A nanobody against a TACK group response regulator

The surface that the binder covers is made of parts of two helices, a loop that runs between them in sequence, and the edge of a neighbouring strand. It mixes nonpolar side chains with lysines and glutamates. The target is a response regulator from the TACK group, possibly one domain of the full protein, and the binder is a nanobody of 117 residues. None of these designs has been made or assayed, and every structure and outcome is computed.

Target sequence: MTKENPTVIVVDDDSDTIEIFEEYLKLEKIPMLAKGFDGSQAVELYSKFRPDVVLLDIMMPDFDGFYAIEKIRAMDPDSKFVILTADITKETKARLEKLNSAAVLYKPYEIDEIVQVIKKLSSGEILILSEQQV

Starting nanobody: QVQLQESGGGLVQAGGSLRLSCAASGSIDSSYLLGWYRQAPGKQRELVAVIIEDMIHYADSVKGRFTISRDNAKNTVYLQMDSLRPEDTAVYYCNAFDFNDIDRDYWGQGTQVTVSS

Structure prediction before any mutation:
Amino acid sequence: MTKENPTVIVVDDDSDTIEIFEEYLKLEKIPMLAKGFDGSQAVELYSKFRPDVVLLDIMMPDFDGFYAIEKIRAMDPDSKFVILTADITKETKARLEKLNSAAVLYKPYEIDEIVQVIKKLSSGEILILSEQQV
Amino acid sequence: QVQLQESGGGLVQAGGSLRLSCAASGSIDSSYLLGWYRQAPGKQRELVAVIIEDMIHYADSVKGRFTISRDNAKNTVYLQMDSLRPEDTAVYYCNAFDFNDIDRDYWGQGTQVTVSS
């Protein structure tokens, strides 16, 4: 009856950030199936792997995180996201707050917080998270 | 360059078993995620099972019935399929995906599995 750890893909244009996630998720035994560097790759990798959760940075050049969310939700309405962003503009916050099955963490964040959010989101314990406090 | 060739498909009665094999030519190191996908007529290709280093992940629809394994000495990955159902009918594809390079995504030609009721 014990559920396996959720599968994830990580998409961020910063390779150092991805490398930190690789190391930490491996220690937590969370299968990271792939990594991507823009929103177009996120769509491609989602189609291939259908992961339980997508770790997704919004602020990426060319194809950003909103592009990825839109395309992935058109493909799979039940897709689940952990969104990582430094963008605190009113427009972005309002857009993110409308997403279901998503958690939003504003930079700076703690890496262990992300693992807890991944597990809760994949299990259905959290369907929507508002802004991170502090 | 990696080339993949599947074998072991065929016609089987519901409740039966098949074992698929995928022989890899070329170098497959620890950076490759090895897996099986399937595509039924008119449907999108879907993940069945994948090996990530020493961790294994199965699609929910096959858990407890299918087993993925590999033999590094033979450069081969296997899919043991037990308790087969008609909905398992599909072309099964072997895949080798380079975790470090999204463009190195290699597929076999596929092997047909048909499960009759």

Numbering runs sequentially along each chain and follows no antibody scheme. Of the binder positions discussed, 33 lies in CDR1, 50 to 58 in CDR2, and 95 to 105 in CDR3. Each trial mutates the best design so far, called the incumbent, and is compared with it.

The first trial changes Asn95 to Asp, Phe99 to Leu and Asn100 to Lys. The asparagines hydrogen-bond to the target's Lys48 and Lys35 respectively, while Phe99 lies against target Glu22 and the loop from Met32 to Lys35. The variant is predicted to bind much worse, and no reliable pose emerges. A smaller side chain at 99 and a positive charge near Lys35 are both plausible causes.

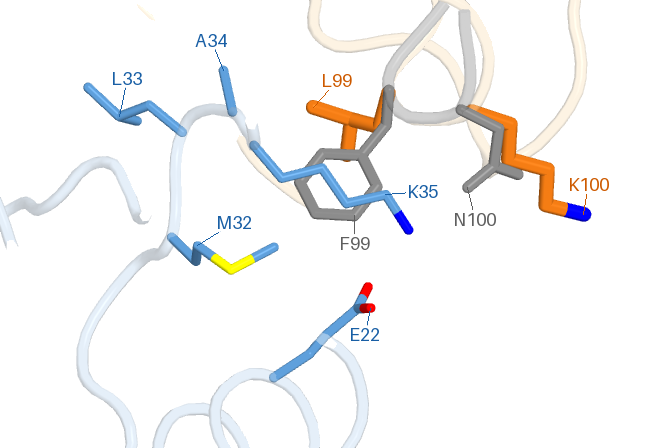
Phe99 to Leu and Asn100 to Lys beside target Glu22 and Met32 to Lys35, with old side chains gray, new ones orange and target residues blue. The close-ups each come from a single predicted structure, whose polar contacts are dashed; the text goes by what most predictions agree on, which may be fewer bonds.

The second trial combines Glu53 to Lys, Phe99 to Ile and Ile102 to Val. Glu53 forms a salt bridge with target Lys26, Phe99 covers the loop, and Ile102 rests on target Gln41, Glu44 and Leu45. Predicted binding is far worse, with no dependable placement. Charge reversal and reduced nonpolar surface arrive together, so their effects cannot be separated.

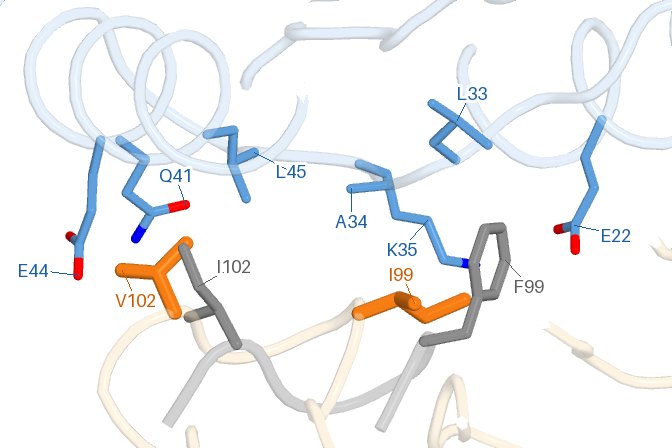
Phe99 to Ile and Ile102 to Val, with target Glu22, Leu33 to Lys35, Gln41, Glu44 and Leu45.

Next come Ile52 to Val, Asn95 to Lys and Phe97 to Leu. Ile52 has no lasting contact, Asn95 bonds to target Lys48, and Phe97 nestles among target Ala34, Leu45, Lys48 and Phe49. This design is predicted to bind much worse and cannot be placed with confidence. Lys95 may repel Lys48, and leucine may fit poorly where the ring sat.

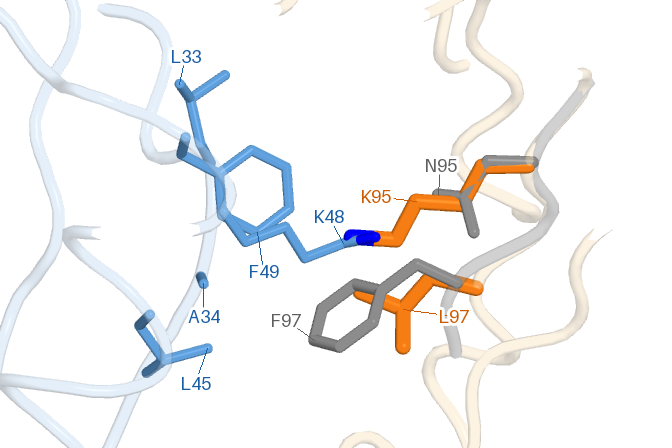
Phe97 to Leu and Asn95 to Lys, laid onto the incumbent's pose, with target Ala34, Leu45, Lys48 and Phe49.

The fourth trial takes Ile56 to Pro, Phe99 to Leu and Ile102 to Tyr. Ile56 makes no regular contact, whereas Phe99 touches the target's loop and Ile102 the helix bearing Leu45. The variant is predicted to bind far worse, and its pose is unresolved. Proline could distort CDR2, though the recurring loss of the ring at 99 is also suspect.

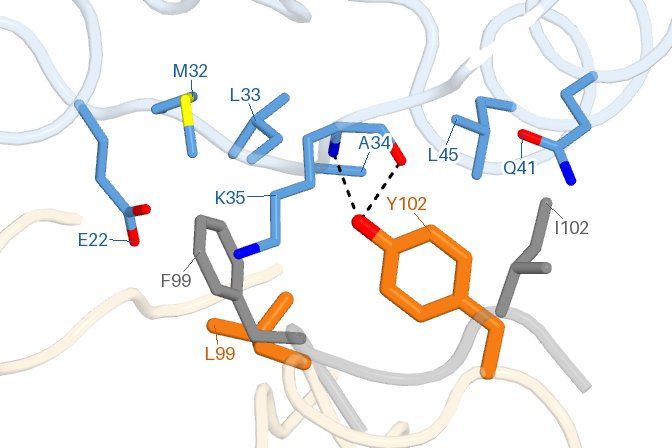
Ile102 to Tyr and Phe99 to Leu, with target Glu22, Met32 to Lys35, Gln41 and Leu45.

In the fifth trial the mutations are Leu33 to Ile, Phe97 to Asp and Phe99 to Val. The binder's Leu33 meets the target's own Leu33 and Phe49, and the two rings cover the adjoining helix and loop. Binding is predicted to be much worse, without a credible pose. Removing both rings probably strips away much of the nonpolar contact.

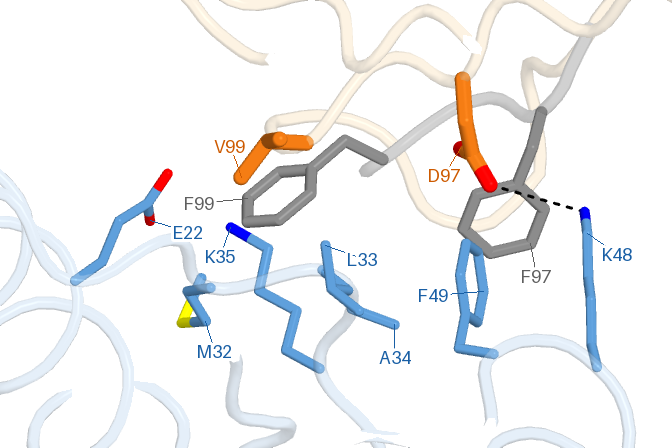
Phe99 to Val and Phe97 to Asp, with target Glu22, Met32 to Lys35, Lys48 and Phe49.

The sixth trial changes Ile52 to Gly, Met55 to Phe and Ile102 to Pro. Ile52 has no steady partner, Met55 touches target Lys29 and Pro31, and Ile102 lies on the Leu45 helix. The variant is predicted to bind better and becomes the incumbent, with all three mutations carried forward. The pose shifts: Phe55 lies on target Pro31 and Leu33, and Pro102 makes no lasting contact. The binder's framework Tyr37 and its His57 hydrogen-bond to the backbone of target Lys48 and Phe49 respectively, and binder Val50 meets Phe49. Lost are the Glu53 salt bridge, the Asn100 hydrogen bond and the contact of Phe97 with target Leu45. Glycine may let CDR2 settle differently while the new ring suits the nonpolar loop, but neither is tested alone.

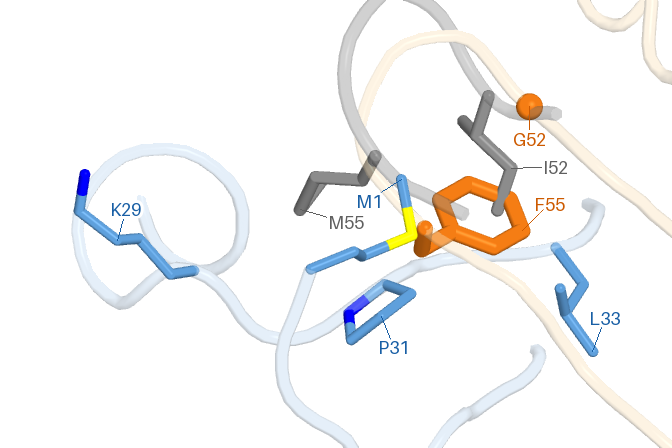
Met55 to Phe and Ile52 to Gly, with target Met1, Lys29, Pro31 and Leu33.

The seventh trial changes only Asp54 to Asn, at a position with no persistent target contact. It is predicted to bind far worse, and no trustworthy pose is found. The contacts do not explain this, although the negative charge may matter to CDR2 shape or to longer-range attraction.

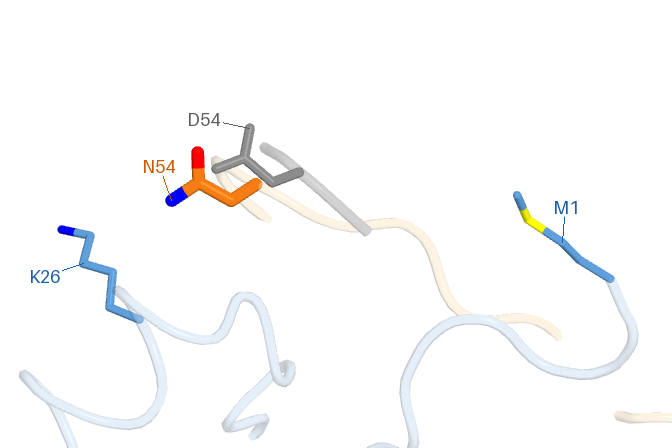
Asp54 to Asn, with target Met1 and Lys26.

Asp54 to Glu, Tyr58 to Trp and Asp105 to Tyr make up the eighth trial. Of the old residues, only Asp105 engages the target steadily, through a salt bridge with Lys48. The design is predicted to bind much worse and has no settled pose. Tyrosine cannot supply that charge pairing, which is one possible cause.

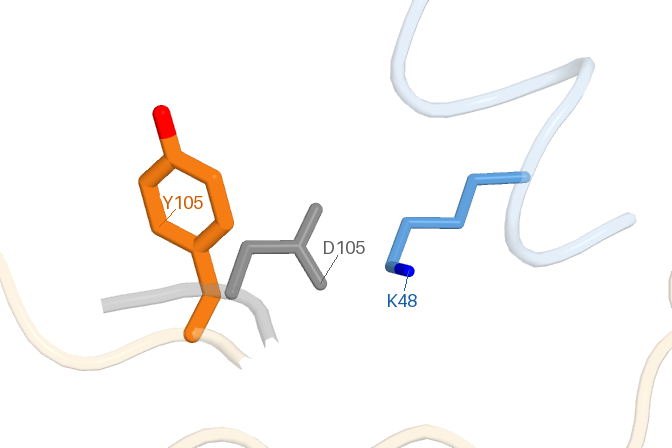
Asp105 to Tyr, laid onto the incumbent's pose, with target Lys48.

The ninth trial takes Phe55 to Met, Phe97 to Asn and Asn100 to Asp. Phe55 rests on target Pro31 and Leu33, Phe97 on Lys48 and Phe49, and Asn100 only grazes Glu22 and Lys35. Predicted binding is worse. Met55 keeps the same partners, but Asn97 hardly reaches Lys48, and Asp100 gains a salt bridge with Lys35 while sitting near the like charge of Glu22. The binder's Leu33 and Val50 leave target Phe49, and Tyr37 loses its hydrogen bond, suggesting a general loosening around that helix.

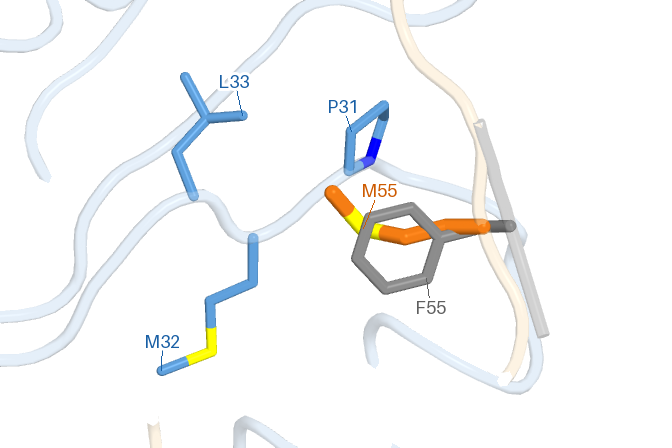
Phe55 to Met, with the old binder laid onto the new pose, beside target Pro31, Met32 and Leu33.

The tenth trial combines Asp54 to Glu, Asn95 to Glu and Asp105 to Trp. Asp54 has no regular partner, while Asn95 and Asp105 both hold target Lys48. The variant is predicted to bind far worse, with no reliable pose. Moving the acid from 105 to 95 does not appear to compensate, perhaps because the lysine needs precisely placed partners.

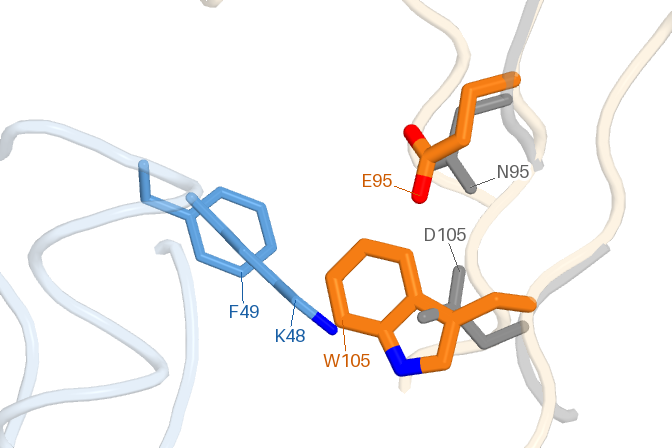
Asp105 to Trp and Asn95 to Glu, with target Lys48 and Phe49.

The eleventh trial makes Phe97 to Asn alone, replacing the ring that lies on target Lys48 and Phe49. This is predicted to bind worse. Asn97 merely brushes those residues, and binder Val50 loses Phe49. The ring probably helps hold this nonpolar cluster together, and its removal could account for the ninth trial's result.

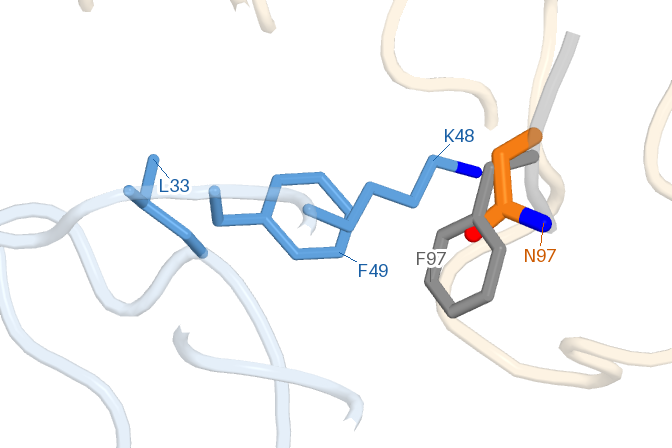
Phe97 to Asn, with target Leu33, Lys48 and Phe49.

In the twelfth trial the same ring, against target Lys48 and Phe49, undergoes Phe97 to Leu. The variant is predicted to bind much worse, and its placement is uncertain. Nonpolar character alone is apparently insufficient here. The contacts do not explain why leucine fares worse than asparagine.

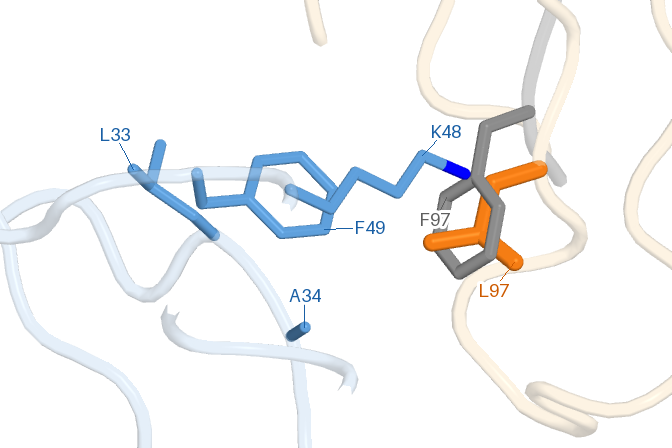
Phe97 to Leu, with target Leu33, Ala34, Lys48 and Phe49.

The thirteenth trial changes Tyr58 to His, where the tyrosine has no steady contact. It is predicted to bind about as well as the incumbent and is not kept. The pose shifts and His58 grazes target Glu4. Binder Asp54 gains a salt bridge with Lys26 and Asn100 a hydrogen bond to Lys35, while Val50 leaves Phe49 and His57 loses its bonds to the target's backbone at Phe49 and Arg50. These exchanges seem to cancel.

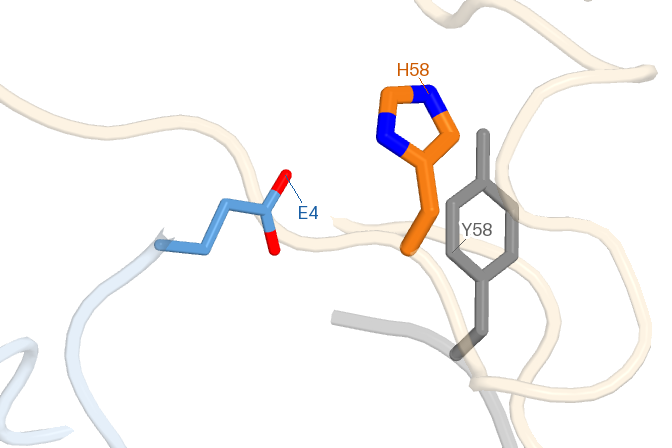
Tyr58 to His, with target Glu4.

The fourteenth trial, Pro102 to Ile, restores the starting residue where proline has no lasting contact. The design is predicted to bind better and becomes the incumbent. Ile102 again rests on target Gln41, Glu44 and Leu45, while Phe97 regains Leu45 and Asn100 its hydrogen bond to Lys35. Isoleucine probably both covers the helix and lets CDR3 seat more fully. The sixth trial's gain therefore seems to have come despite the proline.

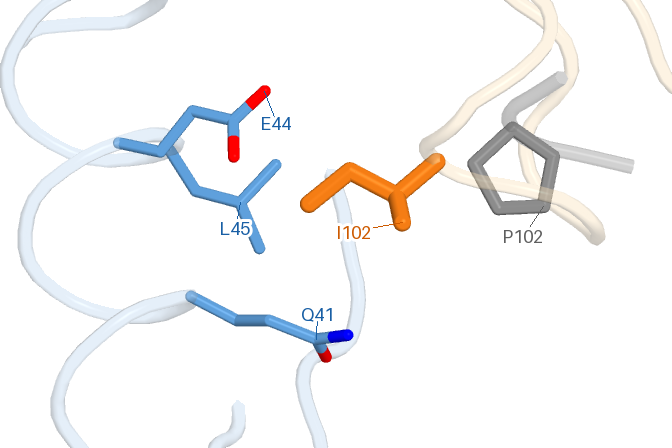
Pro102 to Ile, with target Gln41, Glu44 and Leu45.

The fifteenth trial brings Asp54 to Glu, Phe55 to Tyr and Ile102 to Gln. Asp54 brushes target Lys26, Phe55 lies on Pro31 and Leu33, and Ile102 covers the Leu45 helix. Predicted binding is essentially unchanged, and the incumbent stays. Glu54 has no steady contact, Tyr55 keeps the ring's partners, and Gln102 lies against target Lys35 and hydrogen-bonds to its backbone. Binder His57 gains a bond to target Thr7, but Phe97 loses Leu45 and Asn100 its bond to Lys35. New polar contacts may offset the lost ones. Glu54 is tolerated here, which points toward the other mutations in the eighth and tenth trials.

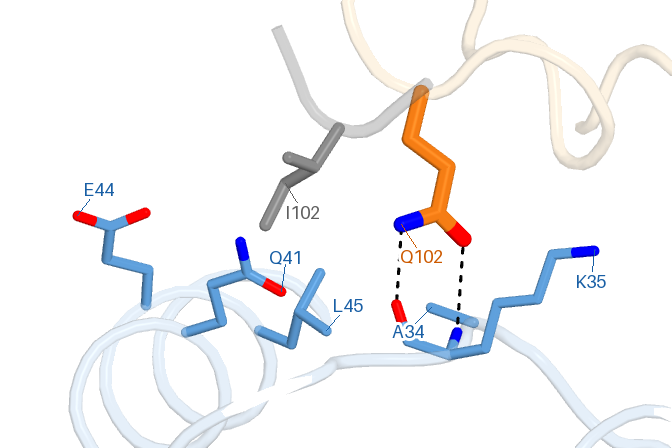
Ile102 to Gln, with target Ala34, Lys35, Gln41, Glu44 and Leu45.

The sixteenth trial is Phe99 to Leu alone, at the ring spanning target Glu22 and Met32 to Lys35. It is predicted to bind far worse, with no convincing pose. A broad, flat side chain seems necessary along this loop, consistent with the earlier variants carrying leucine, isoleucine or valine here.

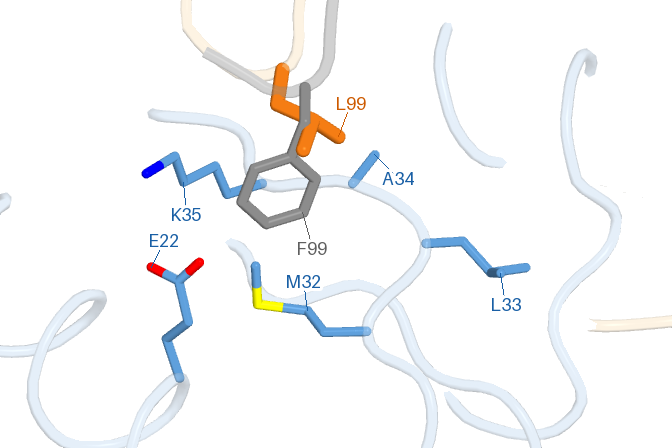
Phe99 to Leu, with target Glu22 and Met32 to Lys35.

The seventeenth trial joins Asp54 to Glu, Asn100 to Ser and Asp105 to Asn. The old residues respectively graze target Lys26, hydrogen-bond to Lys35 and form a salt bridge with Lys48. Binding is predicted to be much worse, and the pose is indeterminate. Since Glu54 can be tolerated, shortening 100 or neutralizing 105 is the likelier cause.

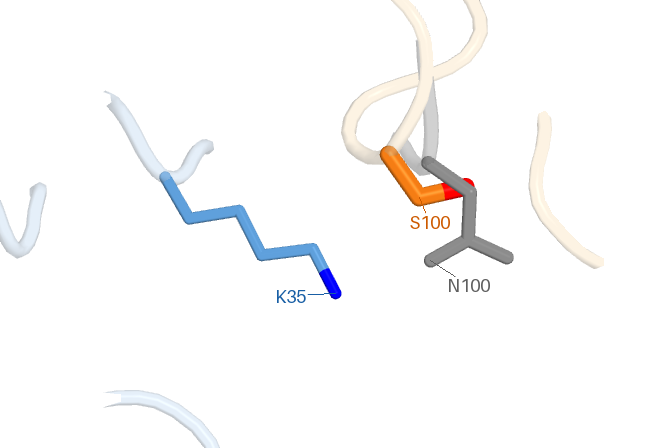
Asn100 to Ser, laid onto the incumbent's pose, with target Lys35.

The eighteenth trial changes Phe97 to Ser, where the ring touches target Ala34, Leu45, Lys48 and Phe49. The variant is predicted to bind worse. Ser97 hydrogen-bonds to Lys48 and binder Trp107 comes to rest on that lysine, but Tyr37 loses its backbone bond, Val50 leaves target Phe49 and His57 leaves target Leu33. The new contacts apparently cannot replace the ring's fit.

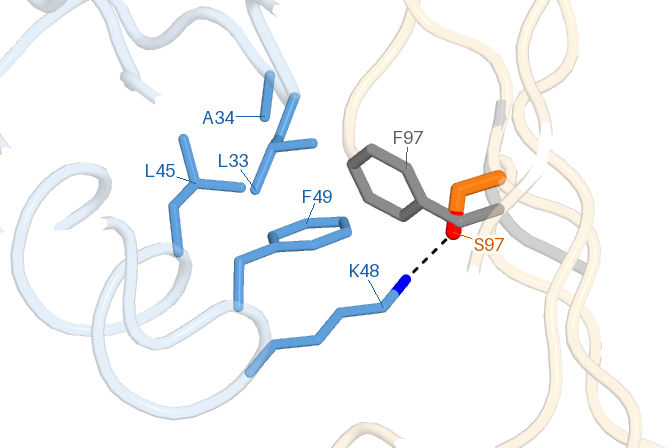
Phe97 to Ser, with target Leu33, Ala34, Leu45, Lys48 and Phe49.

The best design overall comes from the fourteenth trial and differs from the start only by Ile52 to Gly and Met55 to Phe. It is predicted to bind much better than the starting nanobody, although its modelled interface is only moderately certain.

Final nanobody: QVQLQESGGGLVQAGGSLRLSCAASGSIDSSYLLGWYRQAPGKQRELVAVIGEDFIHYADSVKGRFTISRDNAKNTVYLQMDSLRPEDTAVYYCNAFDFNDIDRDYWGQGTQVTVSS

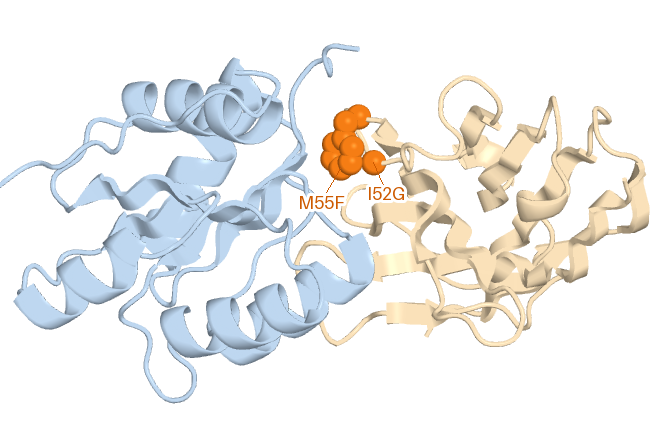
The whole final complex, with the target pale blue, the binder pale orange and the side chains that differ from the start as orange spheres.

For this target, the predictions favor phenylalanine at binder positions 97 and 99, one beside the target's Leu45, Lys48 and Phe49 and the other along its loop from Met32 to Lys35. Isoleucine is preferred to proline at 102, though glutamine is tolerated in combination. In CDR2 they favor Gly52 together with an aromatic residue at 55, over target Pro31 and Leu33. The binder's Leu33, Leu47 and Val50 complete the nonpolar cover of target Phe49.

Around these contacts, the favored design meets target Lys48 with Tyr37, Asn95 and Asp105, and Lys35 with Asn100, although none of these binder residues is tested singly. The predictions argue against aliphatic replacements for either CDR3 ring, small polar residues at 97 and asparagine at 54. On the weaker evidence of combined mutations, they also discourage removing the acid at 105 or placing lysines opposite the target's own.